# Reading a minibinder's interface with a DUF7344 protein

Our starting design is a 70-residue helical minibinder, set against a DUF7344 domain-containing protein from Halorubraceae.

Target sequence: MTSQGLDACLELVADRRRRRIVRELRQTKDGEITVEALVDRLHDSEWAREDDSHLERDRIALHLHHNHLPKMADFDVVEYDADSGTVRYRPHERLEAILDSLPEESIPPSP

Starting design: DKEWSEDELLRAAVRLFRYLAARASGDGGDEDAIEYIASRALRFLLSLLAENGLDPTEPADAFLERIDSL

Predicted complex (target, then binder):
């Protein structure tokens, strides 16, 4: 079912934020999560460098809704329903193999 | 200040190449397919190096040398 093949998987995984999103989705029991819950997980995990402001949460949501989730849906890695604000992870063998080839990510330096 | 070193990324790119090449060689290996996979793994390495603020020159050369010996 992978229509775009290797290039698409590599483009997705070459972005640090999308790598983190996939890792968070893989930890979800049913593979389904609301965008609001995903924002909370990303904010708690220091995904953004900014402080704990509510503006940072809005910035994360903006990037998810307008950049990351549509792109991941185009590659059939997620099912993203903008109207309901839900994301469902679609396990992707090649994508996961590429992610597993990378070194383990550490927490970025922060004050 | 980035989490990944040049060596870690080089090793990851070589691991990726080996994984992809093994799957492409199921019917005896195709030189065009192997060259394509090497090109994509190299581009991936370059992207990761750029994301981590690392100079690509030495790791790119090392990658090409490593896969040529395979």
């Amino acid at each position: 079912m992978t229509s775009q093949g290797l290039d698409a998987c590599l483009e997705l995984v070459a972005d640090r934020r999308r790598r983190r999103i996939v890792r968070e989705l893989r930890q979800t029991k049913d593979g389904e999560i609301t965008v609001e819950a995903l924002v909370d997980r990303l904010h708690d995990s220091e995904w953004a460098r900014e402080d704990d402001s509510h503006l940072e949460r809005d910035r994360i949501a903006l990037h998810l809704h307008h950049n990351h989730l549509p792109k991941m849906a185009d590659f059939d890695v997620v099912e993203y329903d903008a109207d309901s604000g839900t994301v469902r992870y679609r396990p992707h063998e090649r994508l996961e193999a590429i992610l597993d080839s990378l070194p383990e990510e550490s927490i970025p330096p922060s004050p | 200040d980035k989490e990944w070193s040049e060596d870690e990324l080089l090793r990851a790119a070589v691991r990726l190449f080996r994984y992809l090449a093994a799957r492409a060689s199921g019917d005896g290996g195709d030189e065009d397919a192997i060259e394509y996979i090497a090109s994509r793994a190299l581009r991936f390495l370059l992207s990761l190096l750029a994301e981590n603020g690392l100079d690509p020159t030495e790791p790119a050369d090392a990658f090409l040398e490593r896969i040529d010996s395979l």

The binder's first helix lies along target residues A97 to P103, and its second faces target L6 to R19. Binder W4 reaches the target's C-terminal loop from a loop of its own. Nothing here has been assayed: the structures and all changes in binding are a model's predictions.

Substitutions always name binder residues. Each variant is built on, and compared with, the best design so far, called the reference.

## D1→S/R15→K

Q: Binder D1 has no steady contact, while R15 rests on target S101 and hydrogen-bonds to its backbone. Does D1→S/R15→K make the binder stickier?

A: No, it is predicted to be far less sticky, with no reliable placement on the target. Lysine may mimic arginine's hydrogen bonding imperfectly, but we cannot separate the two substitutions.

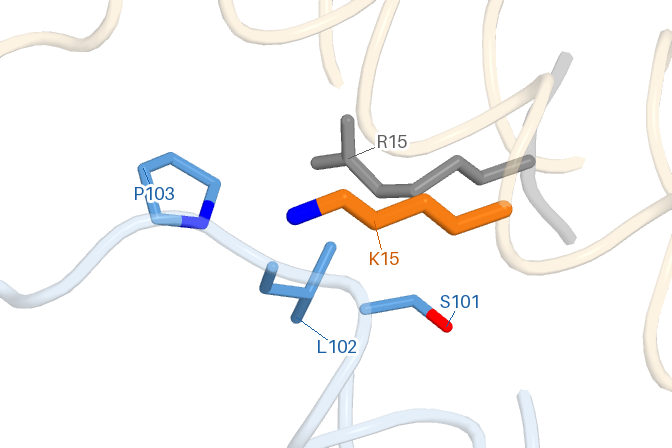
R15→K beside target S101, L102 and P103, with the old side chain gray, the new one orange and target residues blue. The close-ups each come from a single predicted structure, whose polar contacts are dashed; the description keeps to bonds found in a majority of the models.

## E3→I/R15→D/Y36→N

Q: Binder E3 is free of the target, R15 holds target S101, and Y36 hydrogen-bonds to target D7. Does this variant gain or lose affinity?

A: It loses predicted affinity. None of the new residues makes steady contact, although binder R43 gains a salt bridge to target D7. The shorter side chains at 15 and 36 probably cannot reach their former partners.

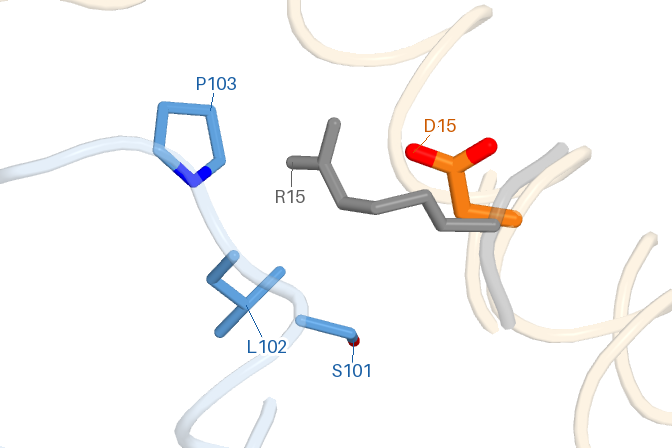
R15→D near target S101, L102 and P103.

## A12→Q/L20→F

Q: Binder A12 touches target L102, and L20 touches target L6. Claim: this variant and the reference bind about equally. True or false?

A: False; predicted binding is far worse, and no convincing complex emerges. Both substitutions add bulk against hydrophobic partners, so crowding is a possible cause.

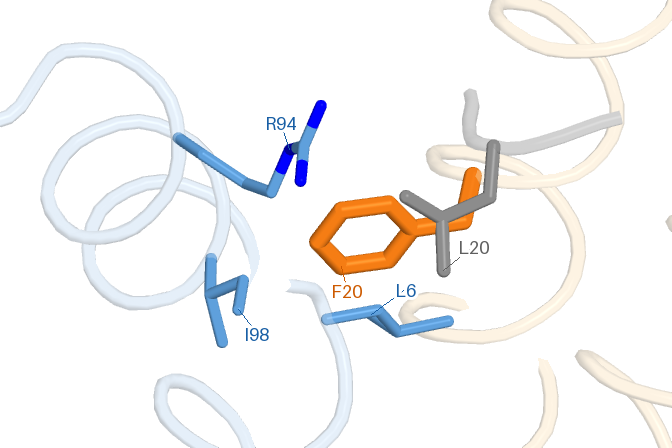
L20→F with target L6, R94 and I98.

## Y19→R/R23→M

Q: Binder Y19 lies against target A97, and R23 grazes target E93. Do these substitutions make the binder stickier?

A: Yes, stickier in the model, and this variant becomes the reference. Binder R19 keeps the A97 contact, M23 settles against target E93, and L16 now also touches target S101. Long, flexible side chains may fit this helix better, though neither substitution earns the credit alone.

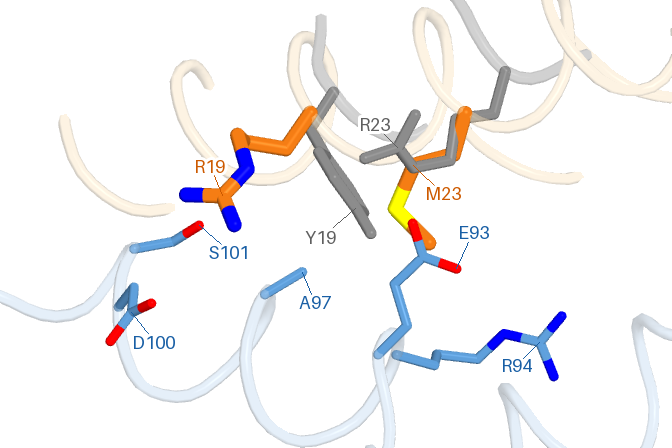
Y19→R/R23→M alongside target E93, R94, A97, D100 and S101.

## E8→D/F44→R

Q: Binder E8 meets target P103, and F44 sits among target L10, V13, A14, I98 and L102. Is affinity gained or lost?

A: Predicted affinity falls sharply, and the model cannot dock the variant with confidence. Burying arginine's charge in that hydrophobic patch is the likelier problem.

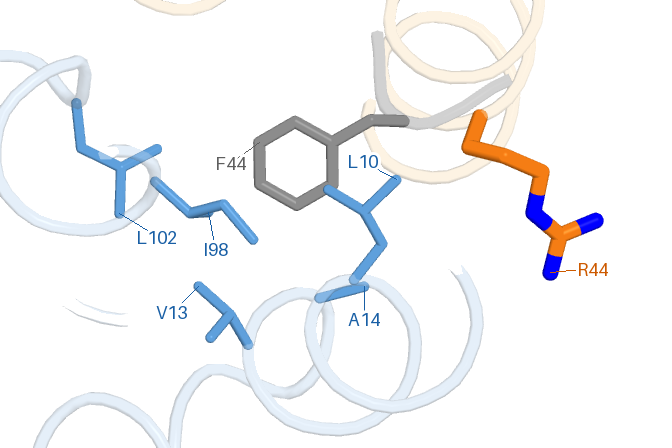
F44→R overlaid on the reference's pose, among target L10, V13, A14, I98 and L102.

## E8→R/A12→S/L16→D

Q: Binder E8 and A12 touch target P103, while L16 touches target I98 and S101. Claim: this variant binds about as well as the reference. True or false?

A: False; it is expected to bind far worse and has no dependable pose. Aspartate at 16 plausibly costs most, since it replaces a greasy contact with a charge that prefers water.

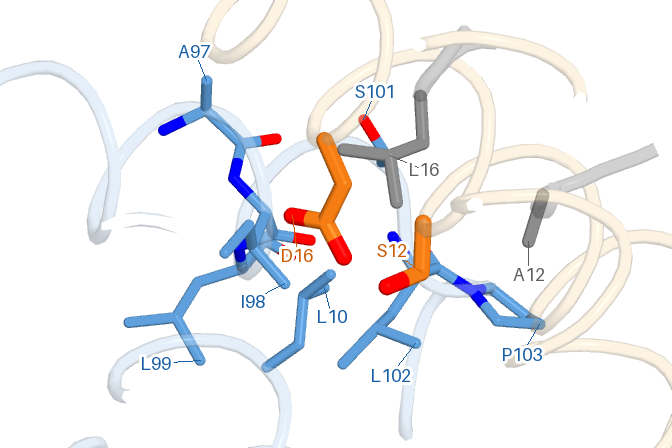
L16→D/A12→S overlaid on the reference's pose, near target I98, S101, L102 and P103.

## L20→F/F44→K

Q: Binder L20 contacts target L6, and F44 fills the patch around target L10 and I98. Is this variant stickier?

A: No, far less sticky by prediction, with its position unresolved. Lysine probably suits the nonpolar patch as poorly as arginine, although F20 may contribute too.

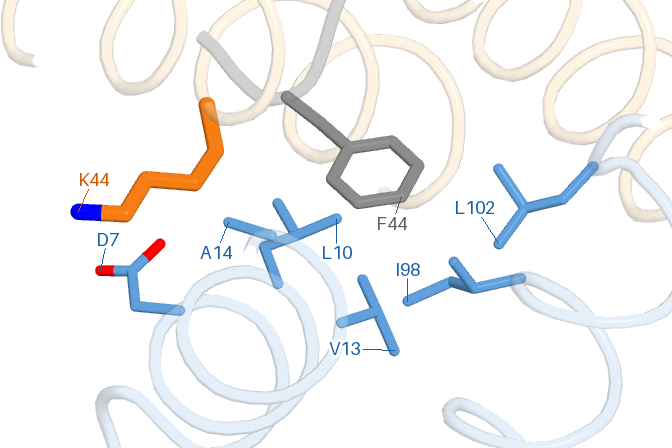
F44→K with target L10, V13, A14, I98 and L102.

## W4→Y/R15→K

Q: Binder W4 spans target R19, L102, P103 and E105, and R15 bonds to the backbone of target S101. Does this variant gain affinity or lose it?

A: It loses a great deal of computed affinity, and no trustworthy pose remains. Tyrosine's smaller ring may cover the loop poorly, but the accompanying lysine clouds that inference.

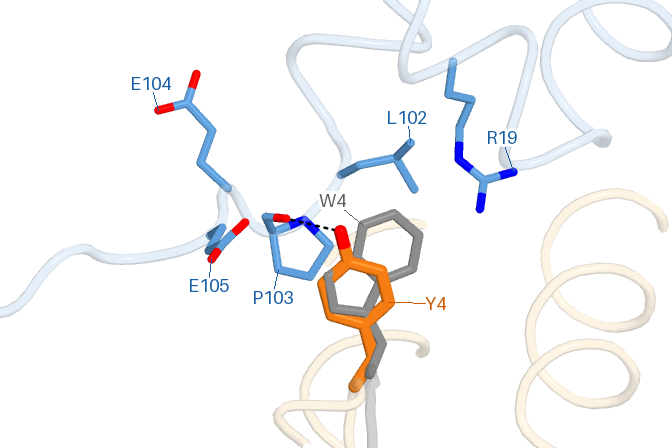
W4→Y beside target R19 and L102 through E105.

## E8→D/R40→Y/F44→W

Q: Binder E8 touches target P103, R40 touches target L6 and forms a salt bridge with D7, and F44 occupies the hydrophobic patch. Claim: these substitutions leave binding about equal. True or false?

A: False; modelled binding is much worse, without a settled arrangement. Tyrosine cannot supply the salt bridge, and tryptophan may be too large for the patch.

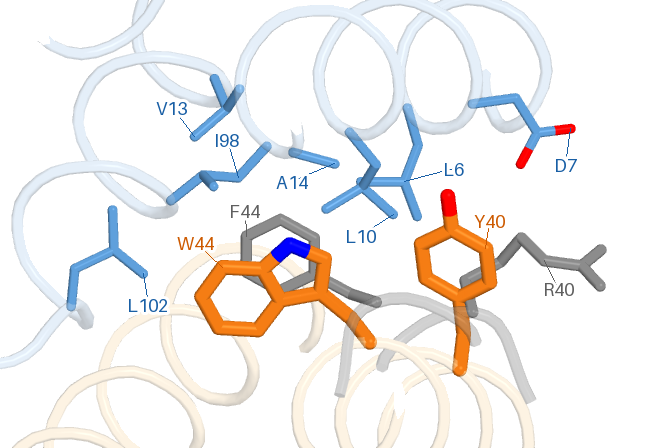
F44→W/R40→Y overlaid on the reference's pose, with target L6, D7, L10, V13 and I98.

## R15→L/R19→E

Q: Binder R15 hydrogen-bonds to target S101, and binder R19 rests on target A97. Does replacing both make the binder stickier?

A: No, it is predicted to be much less sticky. Binder L15 touches S101 but cannot hydrogen-bond through its side chain, E19 loses steady contact, and L16 slips off S101. Nearby target D100 may also repel the glutamate.

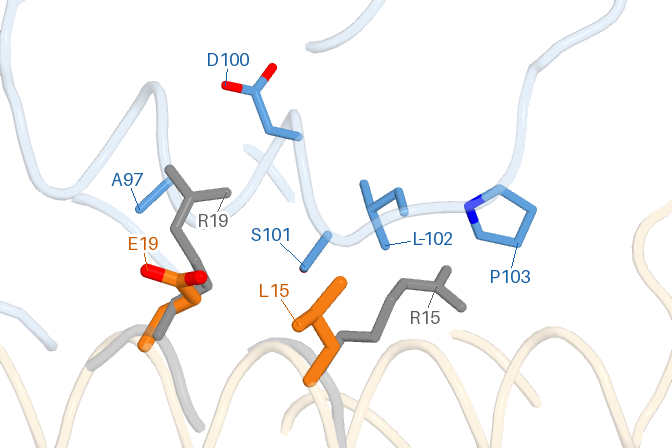
R15→L/R19→E near target A97, D100 and S101.

## R15→M/L16→F/L20→F

Q: Binder R15 bonds to target S101, L16 touches target I98 and S101, and L20 touches target L6. Which way does affinity move?

A: Steeply down, in the prediction. Binder F16 reaches target L6, L10 and I98; F20 reaches target L6, R94, A97 and I98; and binder R19 bonds to A97's backbone. Yet M15 lacks the hydrogen bond, and F44 loses target A14. The rings may shift the binder, so wider contact need not mean better fit.

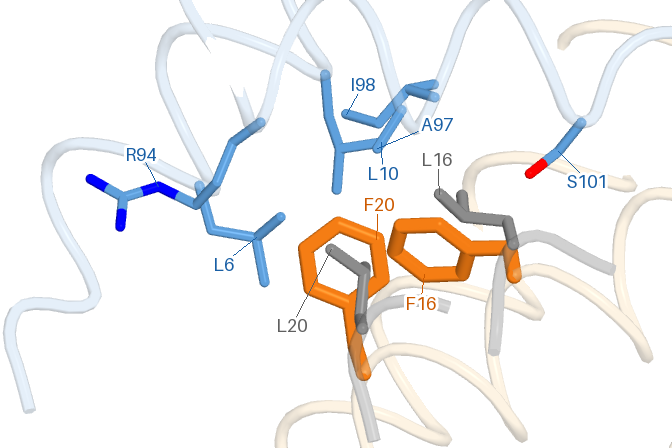
L16→F/L20→F among target L6, L10, R94, A97 and I98.

## D1→S/S5→T/L16→I

Q: Binder D1 and S5 make no steady contact, while L16 meets target I98 and S101. Claim: this variant and the reference bind about equally. True or false?

A: False; it is predicted to bind better and becomes the reference. Binder I16 keeps both partners, S1 brushes target E46, and T5 stays free. Binder L20 gains target R94 and I98, and M23 gains R94, although E51 releases target R16 and R19. Isoleucine's branching may reseat the helix, but the loop substitutions could also matter.

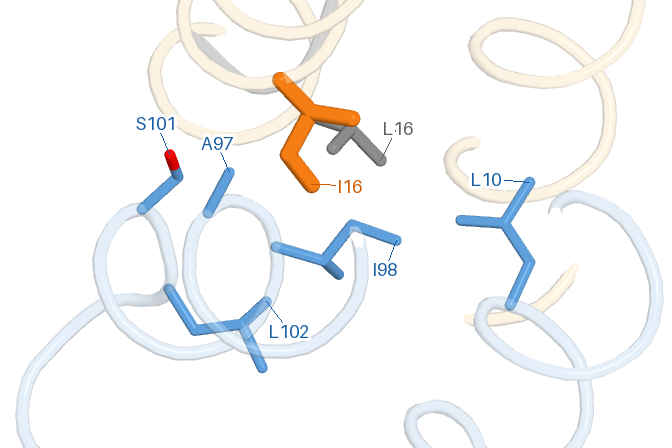
L16→I with target L10, I98, S101 and L102.

## E8→H/A12→Q/I16→N

Q: Binder E8 touches target P103, A12 touches target L102 and P103, and I16 touches target I98 and S101. Is this variant stickier?

A: No, far less sticky in the model, which finds no credible pose. Polar amides at 12 and 16 probably suit these largely nonpolar partners badly.

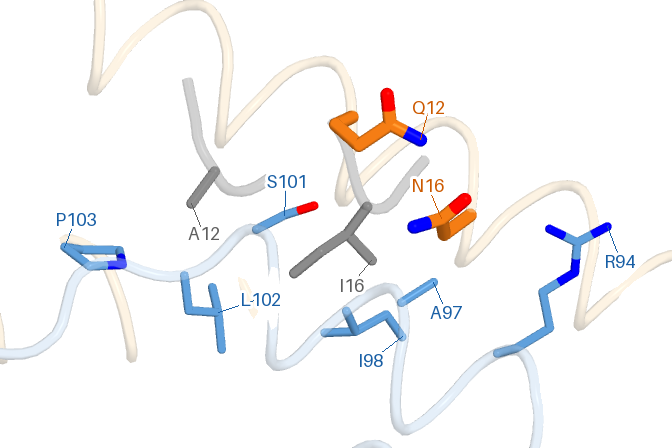
I16→N/A12→Q near target I98, S101, L102 and P103.

## E8→Q/A41→V/R66→E

Q: Binder E8 lies on target P103, whereas A41 and R66 have no steady partners. Does this variant gain or lose affinity?

A: It gains predicted affinity and is our new reference. Binder Q8 retains P103, V41 grazes target L10, and E66 stays free. Binder E51 regains its backbone hydrogen bond to target R16 and its salt bridge to target R19, while L20 loses target I98. Removing a charge near the target's acidic loop may help, as may valine's extra bulk.

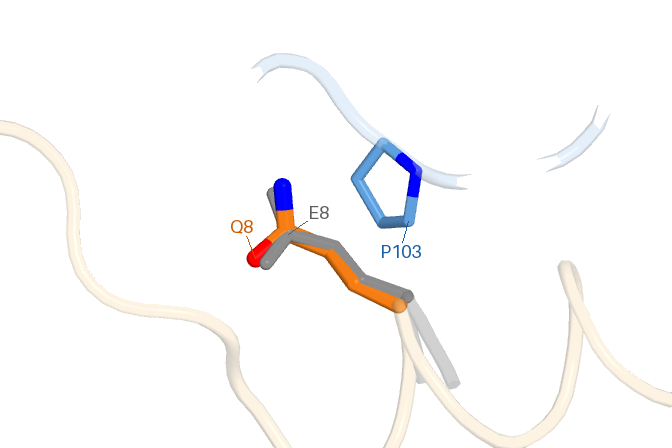
E8→Q beside target P103.

## S47→D/E51→L

Q: Binder S47 skims target A14, and E51 bonds to target R16 and R19. Claim: this variant matches the reference in binding. True or false?

A: True, the prediction is about equal, and the reference stays. Binder D47 makes no steady contact, L51 only skims A14, and L20 trades target L6 for I98. Binder E3 now pairs with target R19, perhaps compensating for E51 despite approaching target E105's like charge.

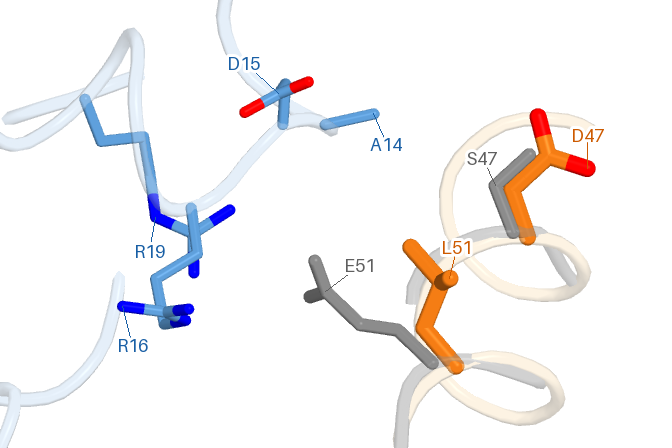
E51→L/S47→D near target A14, D15, R16 and R19.

## R15→K/L54→I

Q: Binder R15 hydrogen-bonds to target S101, while L54 sits off the interface. Do these substitutions make the binder stickier?

A: No, it is predicted to be about equally sticky, so the reference stands. Binder K15 touches S101 without the hydrogen bond, and I54 stays free. That bond seems dispensable here; the contacts do not explain why earlier lysine variants fared so badly.

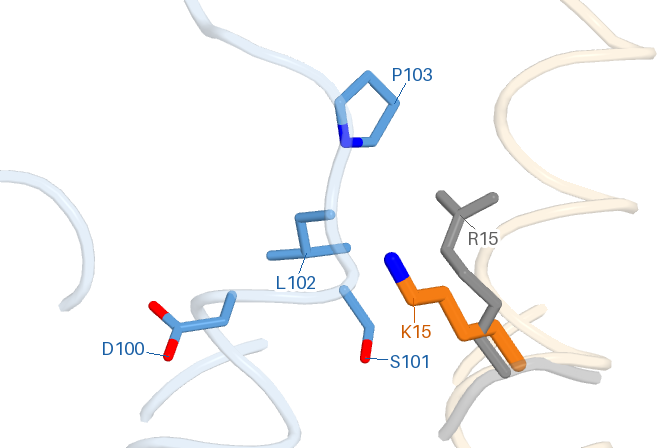
R15→K with target D100, S101, L102 and P103.

## S1→E/I16→M/F44→Y

Q: Binder S1 brushes target S106, I16 meets target I98 and S101, and F44 fills the hydrophobic patch. Is affinity gained or lost?

A: Predicted affinity is lost. Binder E1 is free, M16 keeps both partners, and Y44 hydrogen-bonds to target V13's backbone but leaves L102. Binder L9 and L20 gain target P103 and I98, respectively, while L48 loses target A14. The added hydroxyl may pull the ring from its best seat.

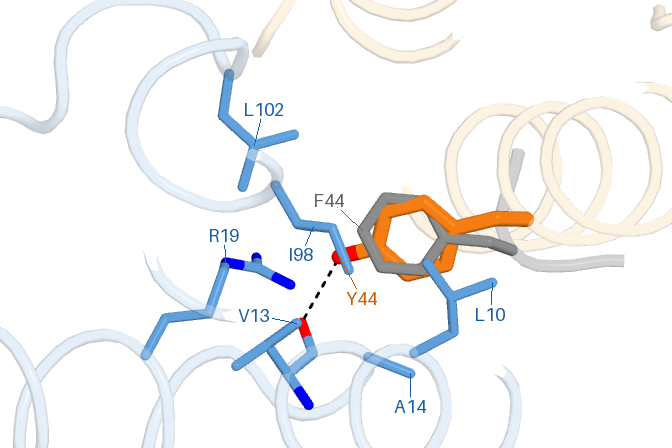
F44→Y among target L10, V13, A14, I98 and L102.

## W4→L/M23→R

Q: Binder W4 covers target R19, L102, P103 and E105 and hydrogen-bonds to E104's backbone; M23 touches target E93 and R94. Claim: this variant binds about as well as the reference. True or false?

A: False; computed binding is far worse. Binder L4 keeps only P103, and L48 loses target A14. Binder R23 leaves R94 but forms a salt bridge with E93, and binder R19 bonds to target A97's backbone. These gains apparently cannot replace tryptophan's broad ring.

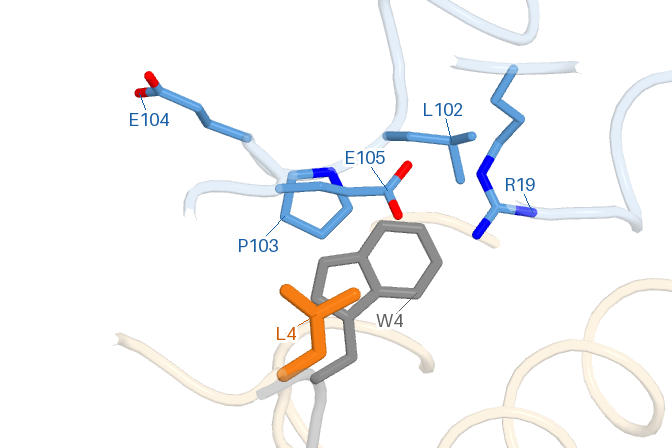
W4→L beside target R19 and L102 through E105.

## What this target wants

The best design carries D1→S/S5→T/E8→Q/L16→I/Y19→R/R23→M/A41→V/R66→E. It has a confidently modelled interface and is predicted to bind far better than the start.

Final design: SKEWTEDQLLRAAVRIFRRLAAMASGDGGDEDAIEYIASRVLRFLLSLLAENGLDPTEPADAFLEEIDSL

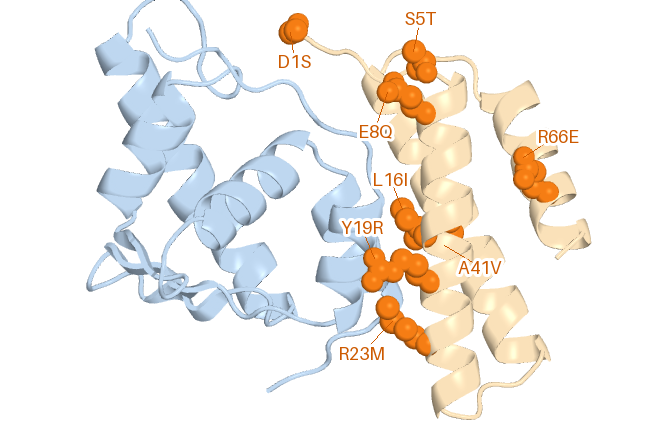
The final complex, with the target pale blue, the binder pale orange and side chains that differ from the start as orange spheres.

Because substitutions came in groups, these preferences are inferences. The predictions favor binder F44 in the patch formed by target L10, V13, A14, I98 and L102, and binder W4 across the target's C-terminal loop. Along the binder's first helix, they favor neutral Q8, small A12, aliphatic I16 and L20, R19 over target A97, and M23 against target E93 and R94.

Binder position 15 does best with a positive side chain beside target S101, arginine more consistently than lysine. Binder Y36 and R40 are worth keeping as partners for target D7, whereas E51 appears replaceable.

The predictions disfavor charge or a larger ring at binder position 44, a smaller residue at 4, polar residues at 12 and 16, phenylalanine at 16 or 20, and acids at 15 or 19.